Target, the NAD(+) kinase from Metallosphaera: MKLKIISKESPQVYPLVSKAKSIAESLGYIIDETNPDIVIAIGGDGTLLRAIDFGKPIITVKAGRRSFLMDVDPQDMENVLKRLKEGDYYVYEYPLLRVSYGNIAKEVFNEAGILYDEPESIIVTAHFQETSFTSEGDGILVSTPQGSTGWSMSITGVYLGVPNALEISLVSPILSAVKSLIVPRTRIKLVMESKGYDQKARIVADGNVIGHVKPGDVVEITPSRNAIVYRFFKIDPLRGISPWRK
Starting binder, a nanobody numbered sequentially from its first residue: QVQLVESGGGLVQTGGSLRLSCAASGRTESIYAMGWFRQAPGKEREFVSSILLSGGHTFYANSVKGRFTISRDNAKNTVYLQMNSLKAEDTAVYYCAANTSTGPRINKPDSYDYWGQGTQVTVSS

Structure prediction before any mutation:
């Protein structure tokens, strides 16, 4: 079985990478940077996002601030790699999106959308299936179920605990009782509408600006493949967001 | 509730092929994974293969990799197991199983909530 190890770029993590490689090789794994069977991500959520690009099953190893997506403590690495050989792990699927605009195309784990660029409102229409919804405010984000505990949670307070749906999150909507729409996992087109003068807005994906749009431009957000994550310990997706915790 | 019905078992010579089918009915929208297990007389049920229905990812026991192929028909709620290059050691009752919870342990029988009645596969020399 061939492993690729990627990590958070920090001096504290480099010893963990070296130890993980040594343990893996001693157990008969091959370290293969170009054609792995599995990607091991040592770090945090940003390292996971980088691992997704390789299109292989992922194992996540903690090296810093905890999130529900980080699974393995480094001290458990040898036991985890033994269990991996035995097929003794939990298999989790995370439905991805693809955002596209012109020459830009990117897989998305948490959310993508159109956000304001200048300190004024924008008008964005979300088209899905045979309907649409228009909002004026700071923009519209489309969140995956796993992304609903991230940025979208801060906006709407909604946890999306089913894999076959998306959340359309309205960012600071003007005079709107609606803050989010839960829709089927389907293609969504976001259209920046004209207010009668030139404006610019940002295209965002997983917390990064990936481009800009003008009135009349269309950003497509489509269902993509599922990311596969192997876990060795139980997951609690609500642990970090419960108000009961102090 | 989910019901599973296997078909396609039988007698085949060493080196031959069989194709098993498993049709799911009932609340099939709740199924995350479907798979195949087998049990020879006097042995524990062992993992053969499984598929995640949403993304189509497949898993195989080492003993069947390269010889068996699992597939699905999205419209018919059916999974198939194409078994090629059959060996005497493949003789067993083959069970279809379905998991309805997220995060299954793919190769463990107790991760699967629903089971078919099984179909006999016999490989003779």
């Amino acid at each position: 079985m061939k492993l690729k190890i990627i990590s958070k770029e920090s001096p504290q993590v480099y010893p963990l990478v070296s130890k993980a490689k040594s343990i893996a090789e001693s157990l008969g794994y091959i370290i293969d940077e170009t054609n792995p069977d599995i990607v091991i991500a040592i770090g945090g959520d940003g390292t996971l996002l980088r691992a997704i690009d390789f299109g292989k099953p992922i194992i996540t190893v903690k090296a810093g601030r905890r999130s529900f997506l980080m699974d393995v403590d480094p001290q458990d690495m040898e036991n985890v790699l033994k269990r991996l050989k035995e097929g003794d792990y939990y298999v989790y699927e995370y439905p991805l999106l693809r955002v596209s605009y012109g020459n830009i195309a990117k897989e998305v784990f948490n959310e993508a959308g159109i956000l304001y660029d200048e300190p004024e409102s924008i008008i964005v229409t979300a088209h899905f299936q045979e309907t649409s919804f228009t909002s004026e405010g700071d923009g519209i984000l489309v969140s995956t179920p796993q992304g609903s505990t991230g940025w979208s949670m801060s906006i709407t307070g909604v946890y999306l605990g089913v894999p076959n749906a998306l959340e359309i999150s309205l960012v600071s909507p003007i005079l709107s009782a609606v803050k989010s729409l839960i829709v089927p996992r389907t293609r969504i087109k976001l259209v920046m509408e004209s207010k009668g003068y030139d404006q610019k807005a940002r295209i965002v994906a997983d917390g990064n600006v990936i481009g800009h749009v003008k009135p009349g431009d269309v950003v497509e957000i489509t269902p993509s493949r599922n990311a596969i994550v192997y876990r060795f310990f139980k997951i609690d997706p609500l642990r970090g967001i419960s108000p009961w915790r102090k | 509730q989910v019901q599973l019905v296997e078909s396609g078992g039988g007698l085949v010579q060493t080196g031959g092929s069989l194709r098993l089918s498993c049709a799911a009915s009932g609340r099939t929208e709740s199924i995350y994974a479907m798979g195949w297990f087998r049990q020879a007389p006097g042995k524990e049920r062992e993992f053969v293969s499984s598929i995640l229905l949403s993304g189509g990812h497949t898993f195989y026991a080492n003993s069947v990799k390269g010889r068996f192929t699992i597939s699905r028909d999205n419209a018919k709620n059916t999974v198939y197991l194409q078994m090629n290059s059959l060996k005497a050691e493949d003789t067993a009752v083959y069970y279809c199983a379905a998991n309805t919870s997220t995060g299954p342990r793919i190769n463990k029988p107790d991760s699967y909530d629903y089971w078919g009645q099984g179909t006999q596969v016999t490989v003779s020399s």

Every structure and outcome below is computed by a structural model rather than measured, so treat each effect as likely but unverified.

## Candidate 1: G103L/R105N

Problem: Two replacements fall in the binder's CDR3 loop. Gly103 becomes leucine and Arg105 becomes asparagine. Tag the G103L/R105N variant's predicted binding with one of: better, worse, tie.

Solution: Worse, and by a large predicted margin, so the parent sequence stays as it is. In the parent, the binder's Gly103 lightly touches the target's Tyr90, Val91 and Tyr92, while Arg105 forms a salt bridge with the target's Asp88 and rests against Tyr90. With both replacements, the model no longer finds a placement it trusts. Asparagine carries no charge to pair with Asp88, which may contribute, but the pair cannot show which replacement does the harm.

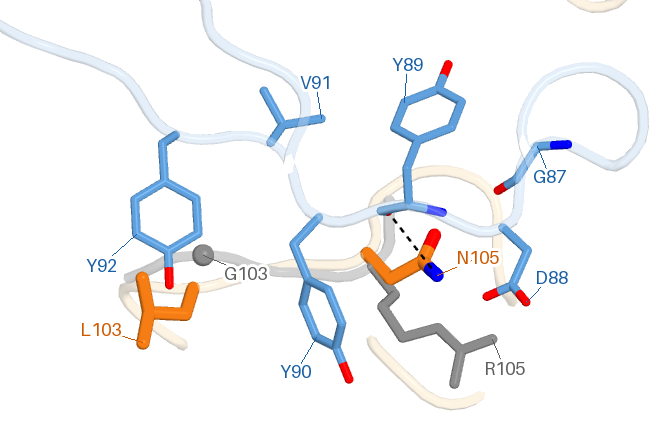
Close-up of G103L/R105N near the target's Asp88, Tyr90 and Val91, with the old side chains gray, the new ones orange and the target's residues blue. These views use one predicted model apiece and draw its polar contacts as dashes; the text counts only contacts that most of the models share.

## Candidate 2: R105F/I106L

Problem: Two neighbours in CDR3 change: Arg105 to phenylalanine and Ile106 to leucine. Pick the right word for the R105F/I106L variant's predicted binding: stronger or weaker?

Solution: Weaker, by a large predicted margin; the parent sequence is kept. In the parent, Arg105 pairs with the target's Asp88 and lies against Tyr90, and Ile106 sits against Val91. The variant yields no reliable pose. Phenylalanine could in principle stack on a tyrosine, but it cannot replace a positive charge facing Asp88, and that is a plausible reason for the drop. The effect of I106L cannot be separated here.

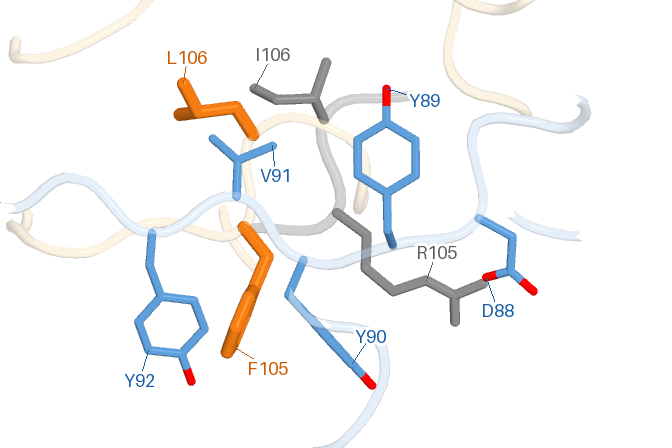
Close-up of R105F/I106L beside the target's Asp88, Tyr90 and Val91.

## Candidate 3: Y32S/N107A

Problem: Tyr32, in CDR1, becomes serine, and Asn107, in CDR3, becomes alanine. Is the Y32S/N107A variant predicted to be a stronger or weaker binder than the parent sequence?

Solution: Neither; it is predicted to be about on par, and it is not carried forward. The parent's Tyr32 rests against the target's Pro163, and serine there keeps no steady contact. The Asn107 side chain hydrogen-bonds to the backbone of the target's Glu86 and Gly87, whereas alanine only grazes Gly87. Perhaps these contacts, at least as a pair, add little to the predicted binding. Since the two changed together, one could also be masking the other.

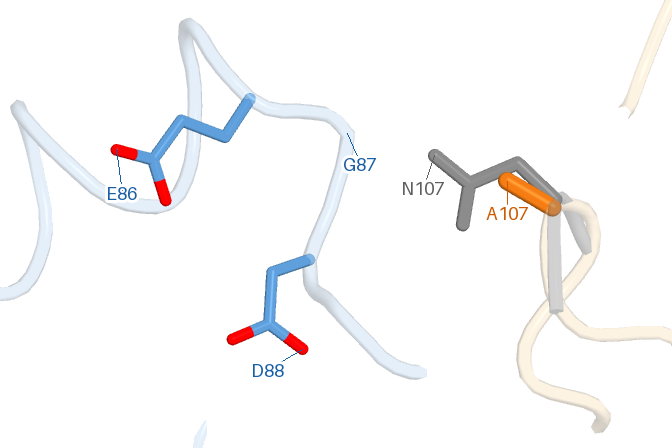
Close-up of N107A near the target's Glu86, Gly87 and Asp88.

## Candidate 4: G103W

Problem: Gly103 in CDR3, the smallest residue there is, becomes tryptophan, the largest. Tag the G103W variant's predicted binding with one of: better, worse, tie.

Solution: Worse, again by a large predicted margin, and the parent sequence stands. Gly103 lies lightly along the target's Tyr90, Val91 and Tyr92. With tryptophan, no trustworthy pose emerges. The likely reason is size: a residue with no side chain gives way to a very bulky one close to the target. Candidate 1, which also put a larger side chain here, fits that reading without proving it.

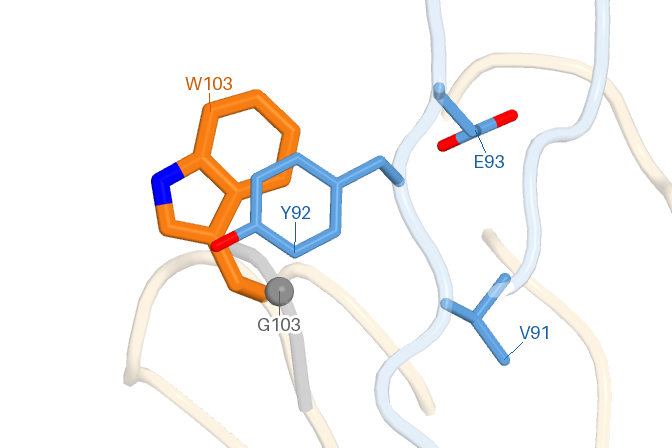
Close-up of G103W near the target's Val91, Tyr92 and Glu93.

## Candidate 5: L52E

Problem: Leu52, in CDR2, becomes glutamate. Pick the right word for the L52E variant's predicted binding: stronger or weaker?

Solution: Weaker, with a large predicted loss; the parent sequence is unchanged. Leu52 lies against the target's Glu93 in the parent, and the variant gives no dependable pose. The inference is simple: a nonpolar side chain has been exchanged for a charged one, and that charge has the same sign as its neighbour, Glu93.

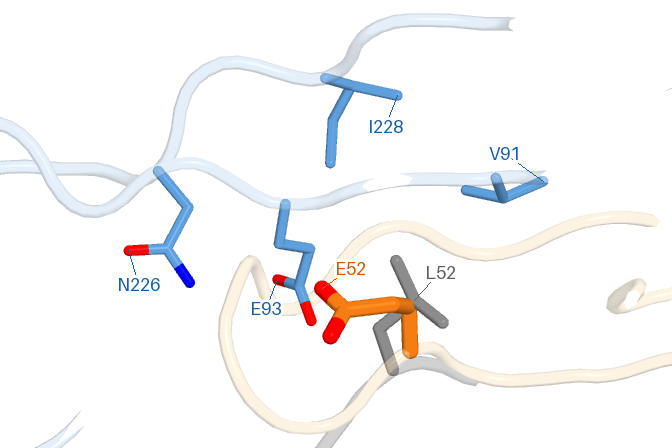
Close-up of L52E laid onto the parent's pose, with the target's Val91, Glu93, Asn226 and Ile228.

## Candidate 6: R105P

Problem: Arg105 in CDR3 becomes proline, with nothing else altered. Is the R105P variant predicted to be a stronger or weaker binder than the parent sequence?

Solution: Weaker, by a large predicted margin, so the parent sequence remains. The parent's salt bridge to the target's Asp88 and its contact with Tyr90 have no confident counterpart in the variant. This single replacement shows that position 105 matters by itself in the predictions. Asparagine, phenylalanine and proline differ in size and shape but all lack arginine's positive charge, so losing the charge is the most economical explanation.

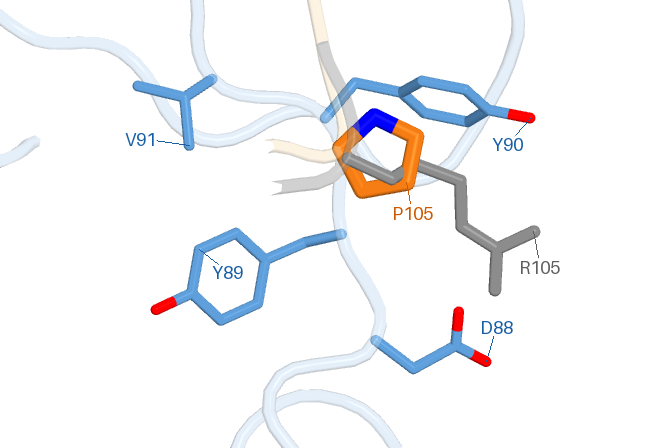
Close-up of R105P laid onto the parent's pose, with the target's Asp88, Tyr89, Tyr90 and Val91.

## Candidate 7: L52I

Problem: Leu52 in CDR2 becomes isoleucine, a side chain with the same atoms branched differently. Tag the L52I variant's predicted binding with one of: better, worse, tie.

Solution: Worse, and the predicted loss is large despite the mild chemistry. The parent sequence is kept. Leucine's contact with the target's Glu93 is not recovered in any confident pose. Isoleucine is just as nonpolar and just as big, so greasiness alone does not satisfy this position; the side chain's shape may matter too. The contacts do not explain why the drop is so steep.

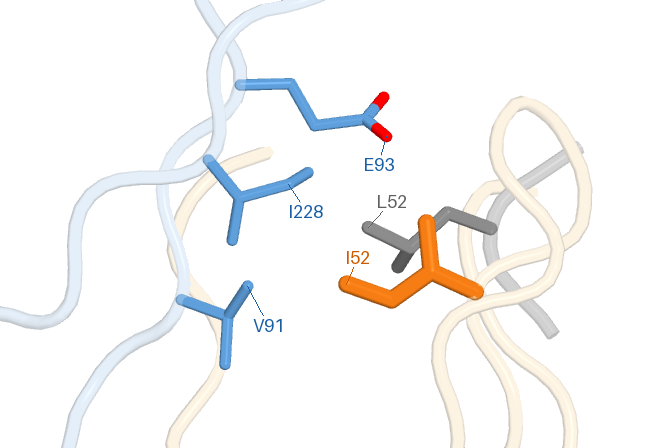
Close-up of L52I near the target's Val91, Glu93 and Ile228.

## Candidate 8: K108N

Problem: Lys108, late in CDR3, becomes asparagine. Pick the right word for the K108N variant's predicted binding: stronger or weaker?

Solution: Stronger, by a plain predicted margin, and K108N joins the parent sequence. The local contacts do not explain it: Lys108 only skims the target's Asp88, and Asn108 has no steady contact at all. The changes appear elsewhere, where the binder's Leu52 now also rests against Ile228 and Ser54 gains a hydrogen bond to Glu93. At most, one can infer that the lysine was contributing little.

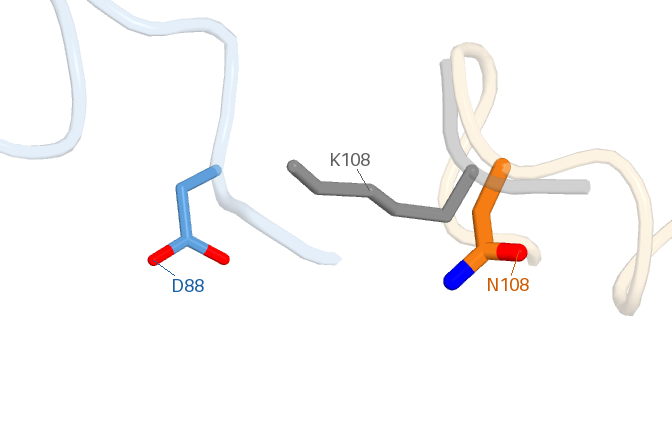
Close-up of K108N near the target's Asp88.

## Candidate 9: T102N/P104S

Problem: On the parent sequence, now carrying K108N, two CDR3 residues change: Thr102 to asparagine and Pro104 to serine. Is the T102N/P104S variant predicted to be a stronger or weaker binder than the parent sequence?

Solution: Stronger, by a plain predicted margin, and both replacements are carried forward. Thr102 had no steady contact with the target. Asn102 rests against Tyr92 and Glu93, and its side chain hydrogen-bonds to the backbone of Glu93. Position 104 keeps the same backbone-to-backbone hydrogen bond with Val91 before and after. The new contacts at 102 are a reasonable source of the gain, though the pair does not isolate them.

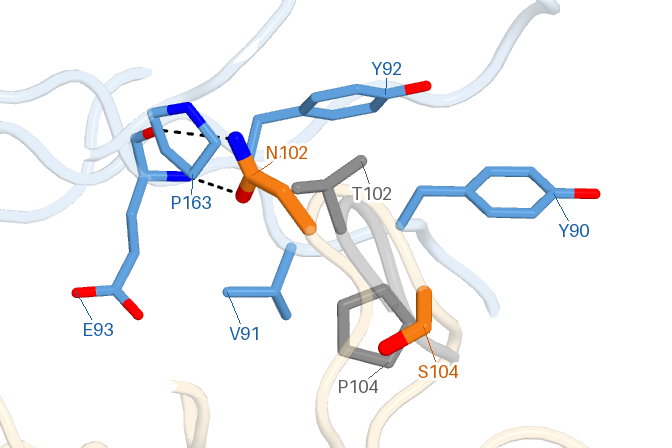
Close-up of T102N/P104S near the target's Val91, Tyr92 and Glu93.

## Candidate 10: Y32F/G55T

Problem: Tyr32 in CDR1 becomes phenylalanine, and Gly55 in CDR2 becomes threonine. Tag the Y32F/G55T variant's predicted binding with one of: better, worse, tie.

Solution: Tie, as predicted, so the parent sequence is not updated. Contacts do increase locally. Phe32 settles against the target's Val91 and Glu93, where Tyr32 had only brushed Glu93 and Pro163. Thr55 hydrogen-bonds to Glu93 and touches Asn226 and Ile228, where glycine had no steady contact. Meanwhile the binder's Ser54 loses its own hydrogen bond to Glu93. Possibly the new polar contact merely replaces the old one.

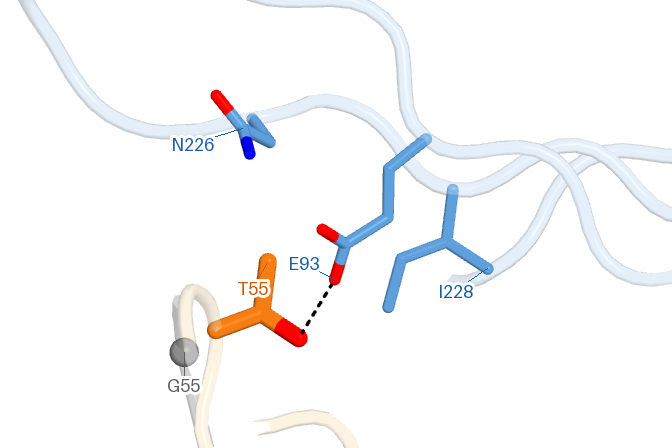
Close-up of G55T near the target's Glu93, Asn226 and Ile228.

## Candidate 11: N102K

Problem: Asn102 in CDR3, introduced with candidate 9, becomes lysine. Pick the right word for the N102K variant's predicted binding: stronger or weaker?

Solution: Weaker, by a large predicted margin; the parent sequence keeps Asn102. The asparagine's contacts with the target's Tyr92 and Glu93 disappear, including the hydrogen bond to the Glu93 backbone, and Lys102 just grazes Pro163. The binder's Leu52 also loses Val91 and Ile228, and Ser54 loses its hydrogen bond to Glu93. A longer, charged side chain seems a poor stand-in for the compact, neutral amide.

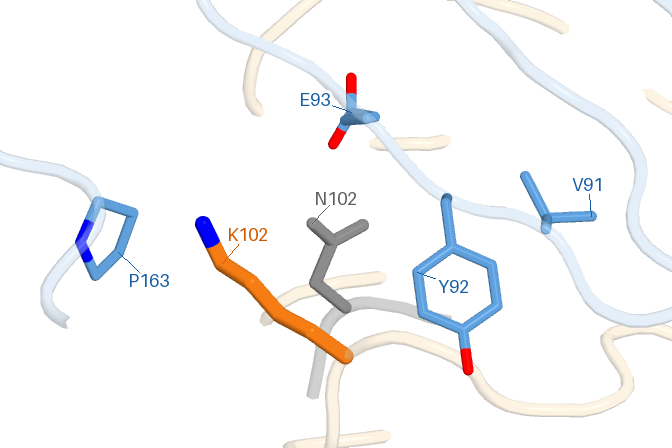
Close-up of N102K near the target's Val91, Tyr92, Glu93 and Pro163.

## Candidate 12: F59G

Problem: Phe59 in CDR2 becomes glycine, which removes the whole side chain. Is the F59G variant predicted to be a stronger or weaker binder than the parent sequence?

Solution: Weaker, with a large predicted loss, and the parent sequence is retained. Phe59 rests against the target's Tyr89, Val91 and Tyr230; Gly59 has no steady contact. Elsewhere, the binder's Tyr32 gains a hydrogen bond to the Val91 backbone and His57 reaches Tyr230, but Leu52 loses Val91 and Ile228, and Ser54 loses its hydrogen bond to Asn226. The likely cause is the loss of a large aromatic surface that the new contacts do not make up for.

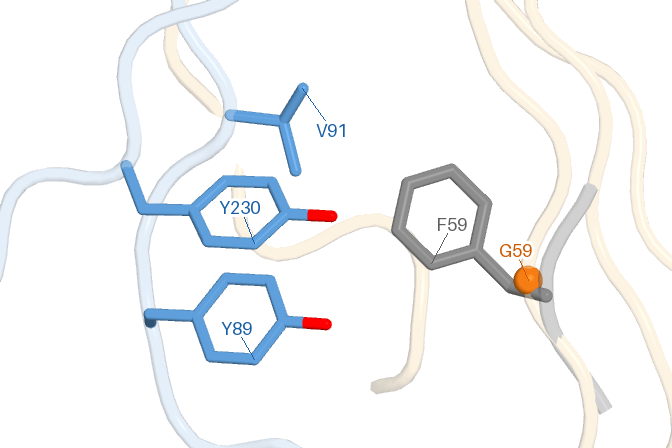
Close-up of F59G near the target's Tyr89, Val91 and Tyr230.

## Candidate 13: S104F

Problem: Ser104 in CDR3 becomes phenylalanine. Tag the S104F variant's predicted binding with one of: better, worse, tie.

Solution: Tie, by prediction, and the parent sequence keeps serine. The backbone-to-backbone hydrogen bond with the target's Val91 survives, and the phenylalanine ring adds contact with the same residue. Against that, the binder's Ser54 loses its hydrogen bond to Glu93. The backbone bond does not depend on which side chain is present, which may be why the position tolerates the change.

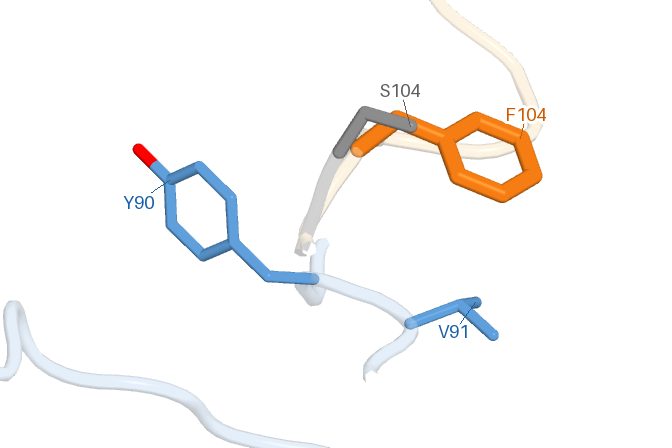
Close-up of S104F near the target's Tyr90 and Val91.

## Candidate 14: I106L

Problem: Ile106 in CDR3 becomes leucine, this time alone. Pick the right word for the I106L variant's predicted binding: stronger or weaker?

Solution: Stronger, by a plain predicted margin, and leucine enters the parent sequence. Both side chains rest against the target's Val91, and the binder's Ser54 even loses its hydrogen bond to Glu93. The listed contacts therefore do not account for the gain; a slightly better fit of leucine's shape is only a guess. The result does suggest that I106L was not what sank candidate 2.

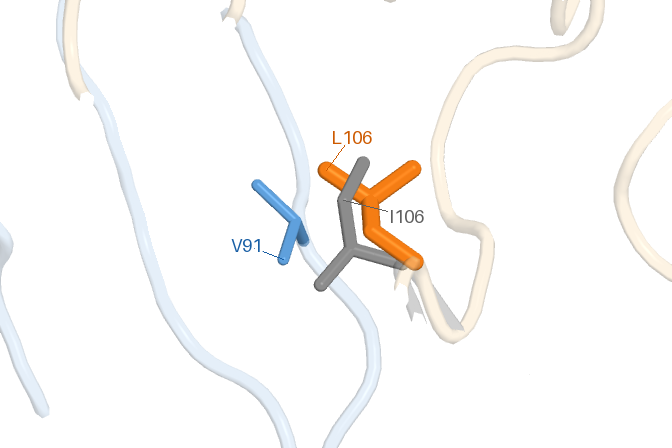
Close-up of I106L near the target's Val91.

## Candidate 15: Y32N/L52R

Problem: Tyr32 in CDR1 becomes asparagine, and Leu52 in CDR2 becomes arginine. Is the Y32N/L52R variant predicted to be a stronger or weaker binder than the parent sequence?

Solution: Weaker, by a large predicted margin, so the parent sequence does not change. Its Leu52 touches the target's Val91, Glu93 and Ile228, while Tyr32 makes only slight contact with Glu93 and Pro163. The variant has no believable pose. Arginine's charge is opposite to that of Glu93, yet any attraction fails to rescue binding in the model, perhaps because a nonpolar contact is lost. The share due to Y32N remains unknown.

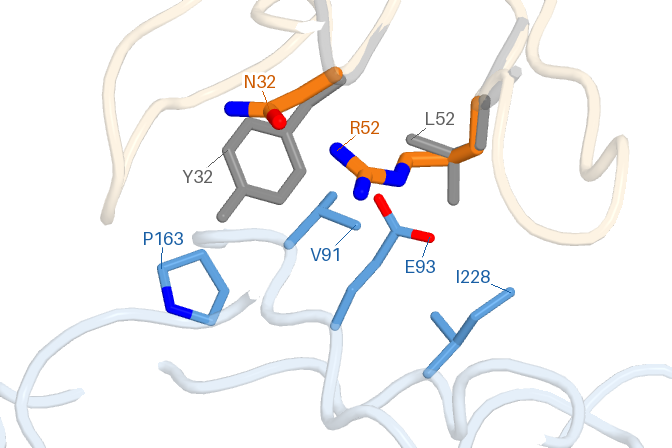
Close-up of Y32N/L52R laid onto the parent's pose, with the target's Val91, Glu93, Pro163 and Ile228.

## Candidate 16: L106Y

Problem: Leu106 in CDR3 becomes tyrosine. Tag the L106Y variant's predicted binding with one of: better, worse, tie.

Solution: Tie, as predicted, and leucine stays. Leu106 rests against the target's Val91, whereas Tyr106 lies against Gly87 and Tyr89 instead. The binder's Tyr32 also picks up Glu93, and Ser54 touches Asn226. The larger aromatic side chain seems to trade one set of contacts for another without a net predicted benefit.

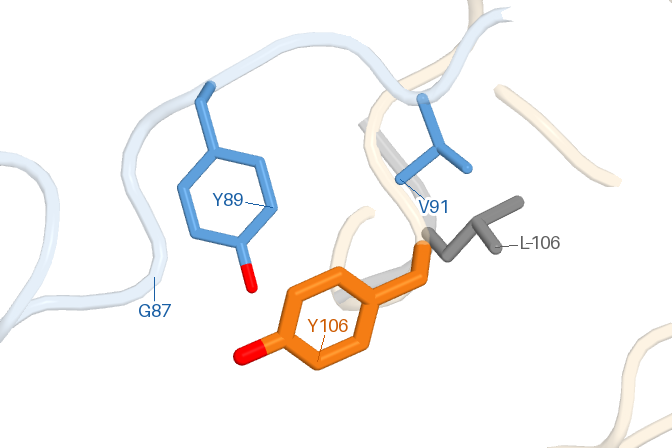
Close-up of L106Y near the target's Gly87, Tyr89 and Val91.

## What this target wants from a binder

The best design overall is the parent sequence left by candidate 14, which combines T102N, P104S, I106L and K108N and is predicted to bind far better than the start: QVQLVESGGGLVQTGGSLRLSCAASGRTESIYAMGWFRQAPGKEREFVSSILLSGGHTFYANSVKGRFTISRDNAKNTVYLQMNSLKAEDTAVYYCAANTSNGSRLNNPDSYDYWGQGTQVTVSS

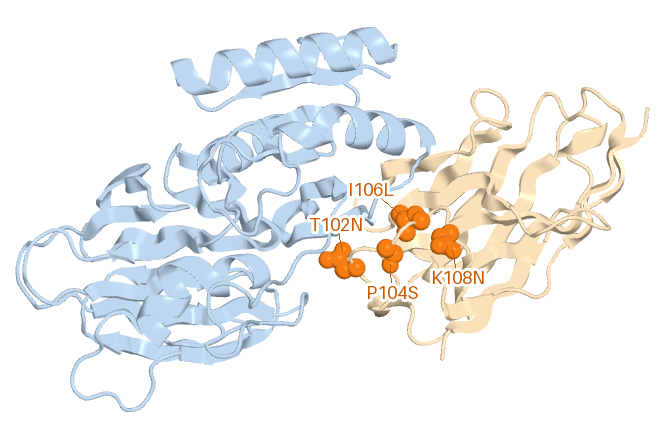
The whole final complex, with the target pale blue, the binder pale orange and the side chains that differ from the start shown as orange spheres.

The predictions favor a binder that covers the target's strand residues from Tyr90 to Glu93, together with Ile228 and Tyr230, and reaches Asp88 nearby. Position 105 should keep arginine to pair with Asp88; every uncharged replacement tried there falls far behind. Position 52 favors leucine specifically: glutamate and isoleucine each fail alone, and arginine fails alongside Y32N. Position 59 favors a large aromatic side chain, judging from the loss with glycine.

At 102, asparagine suits the Glu93 backbone and lysine does not. Position 103 should stay glycine, since tryptophan fails alone and leucine fails in a pair. Position 106 favors leucine over isoleucine, with tyrosine about equal to leucine. Position 104 appears tolerant as long as its backbone bond to Val91 survives.

Other positions are less certain. Tyr32 and Asn107 can change together without a predicted cost, but neither was tested alone. Ser54 and His57 touch the target in the final design, yet were never replaced. Above all, the predictions advise against removing the charge at 105, putting charge at 52, adding bulk at 103 or stripping the ring from 59.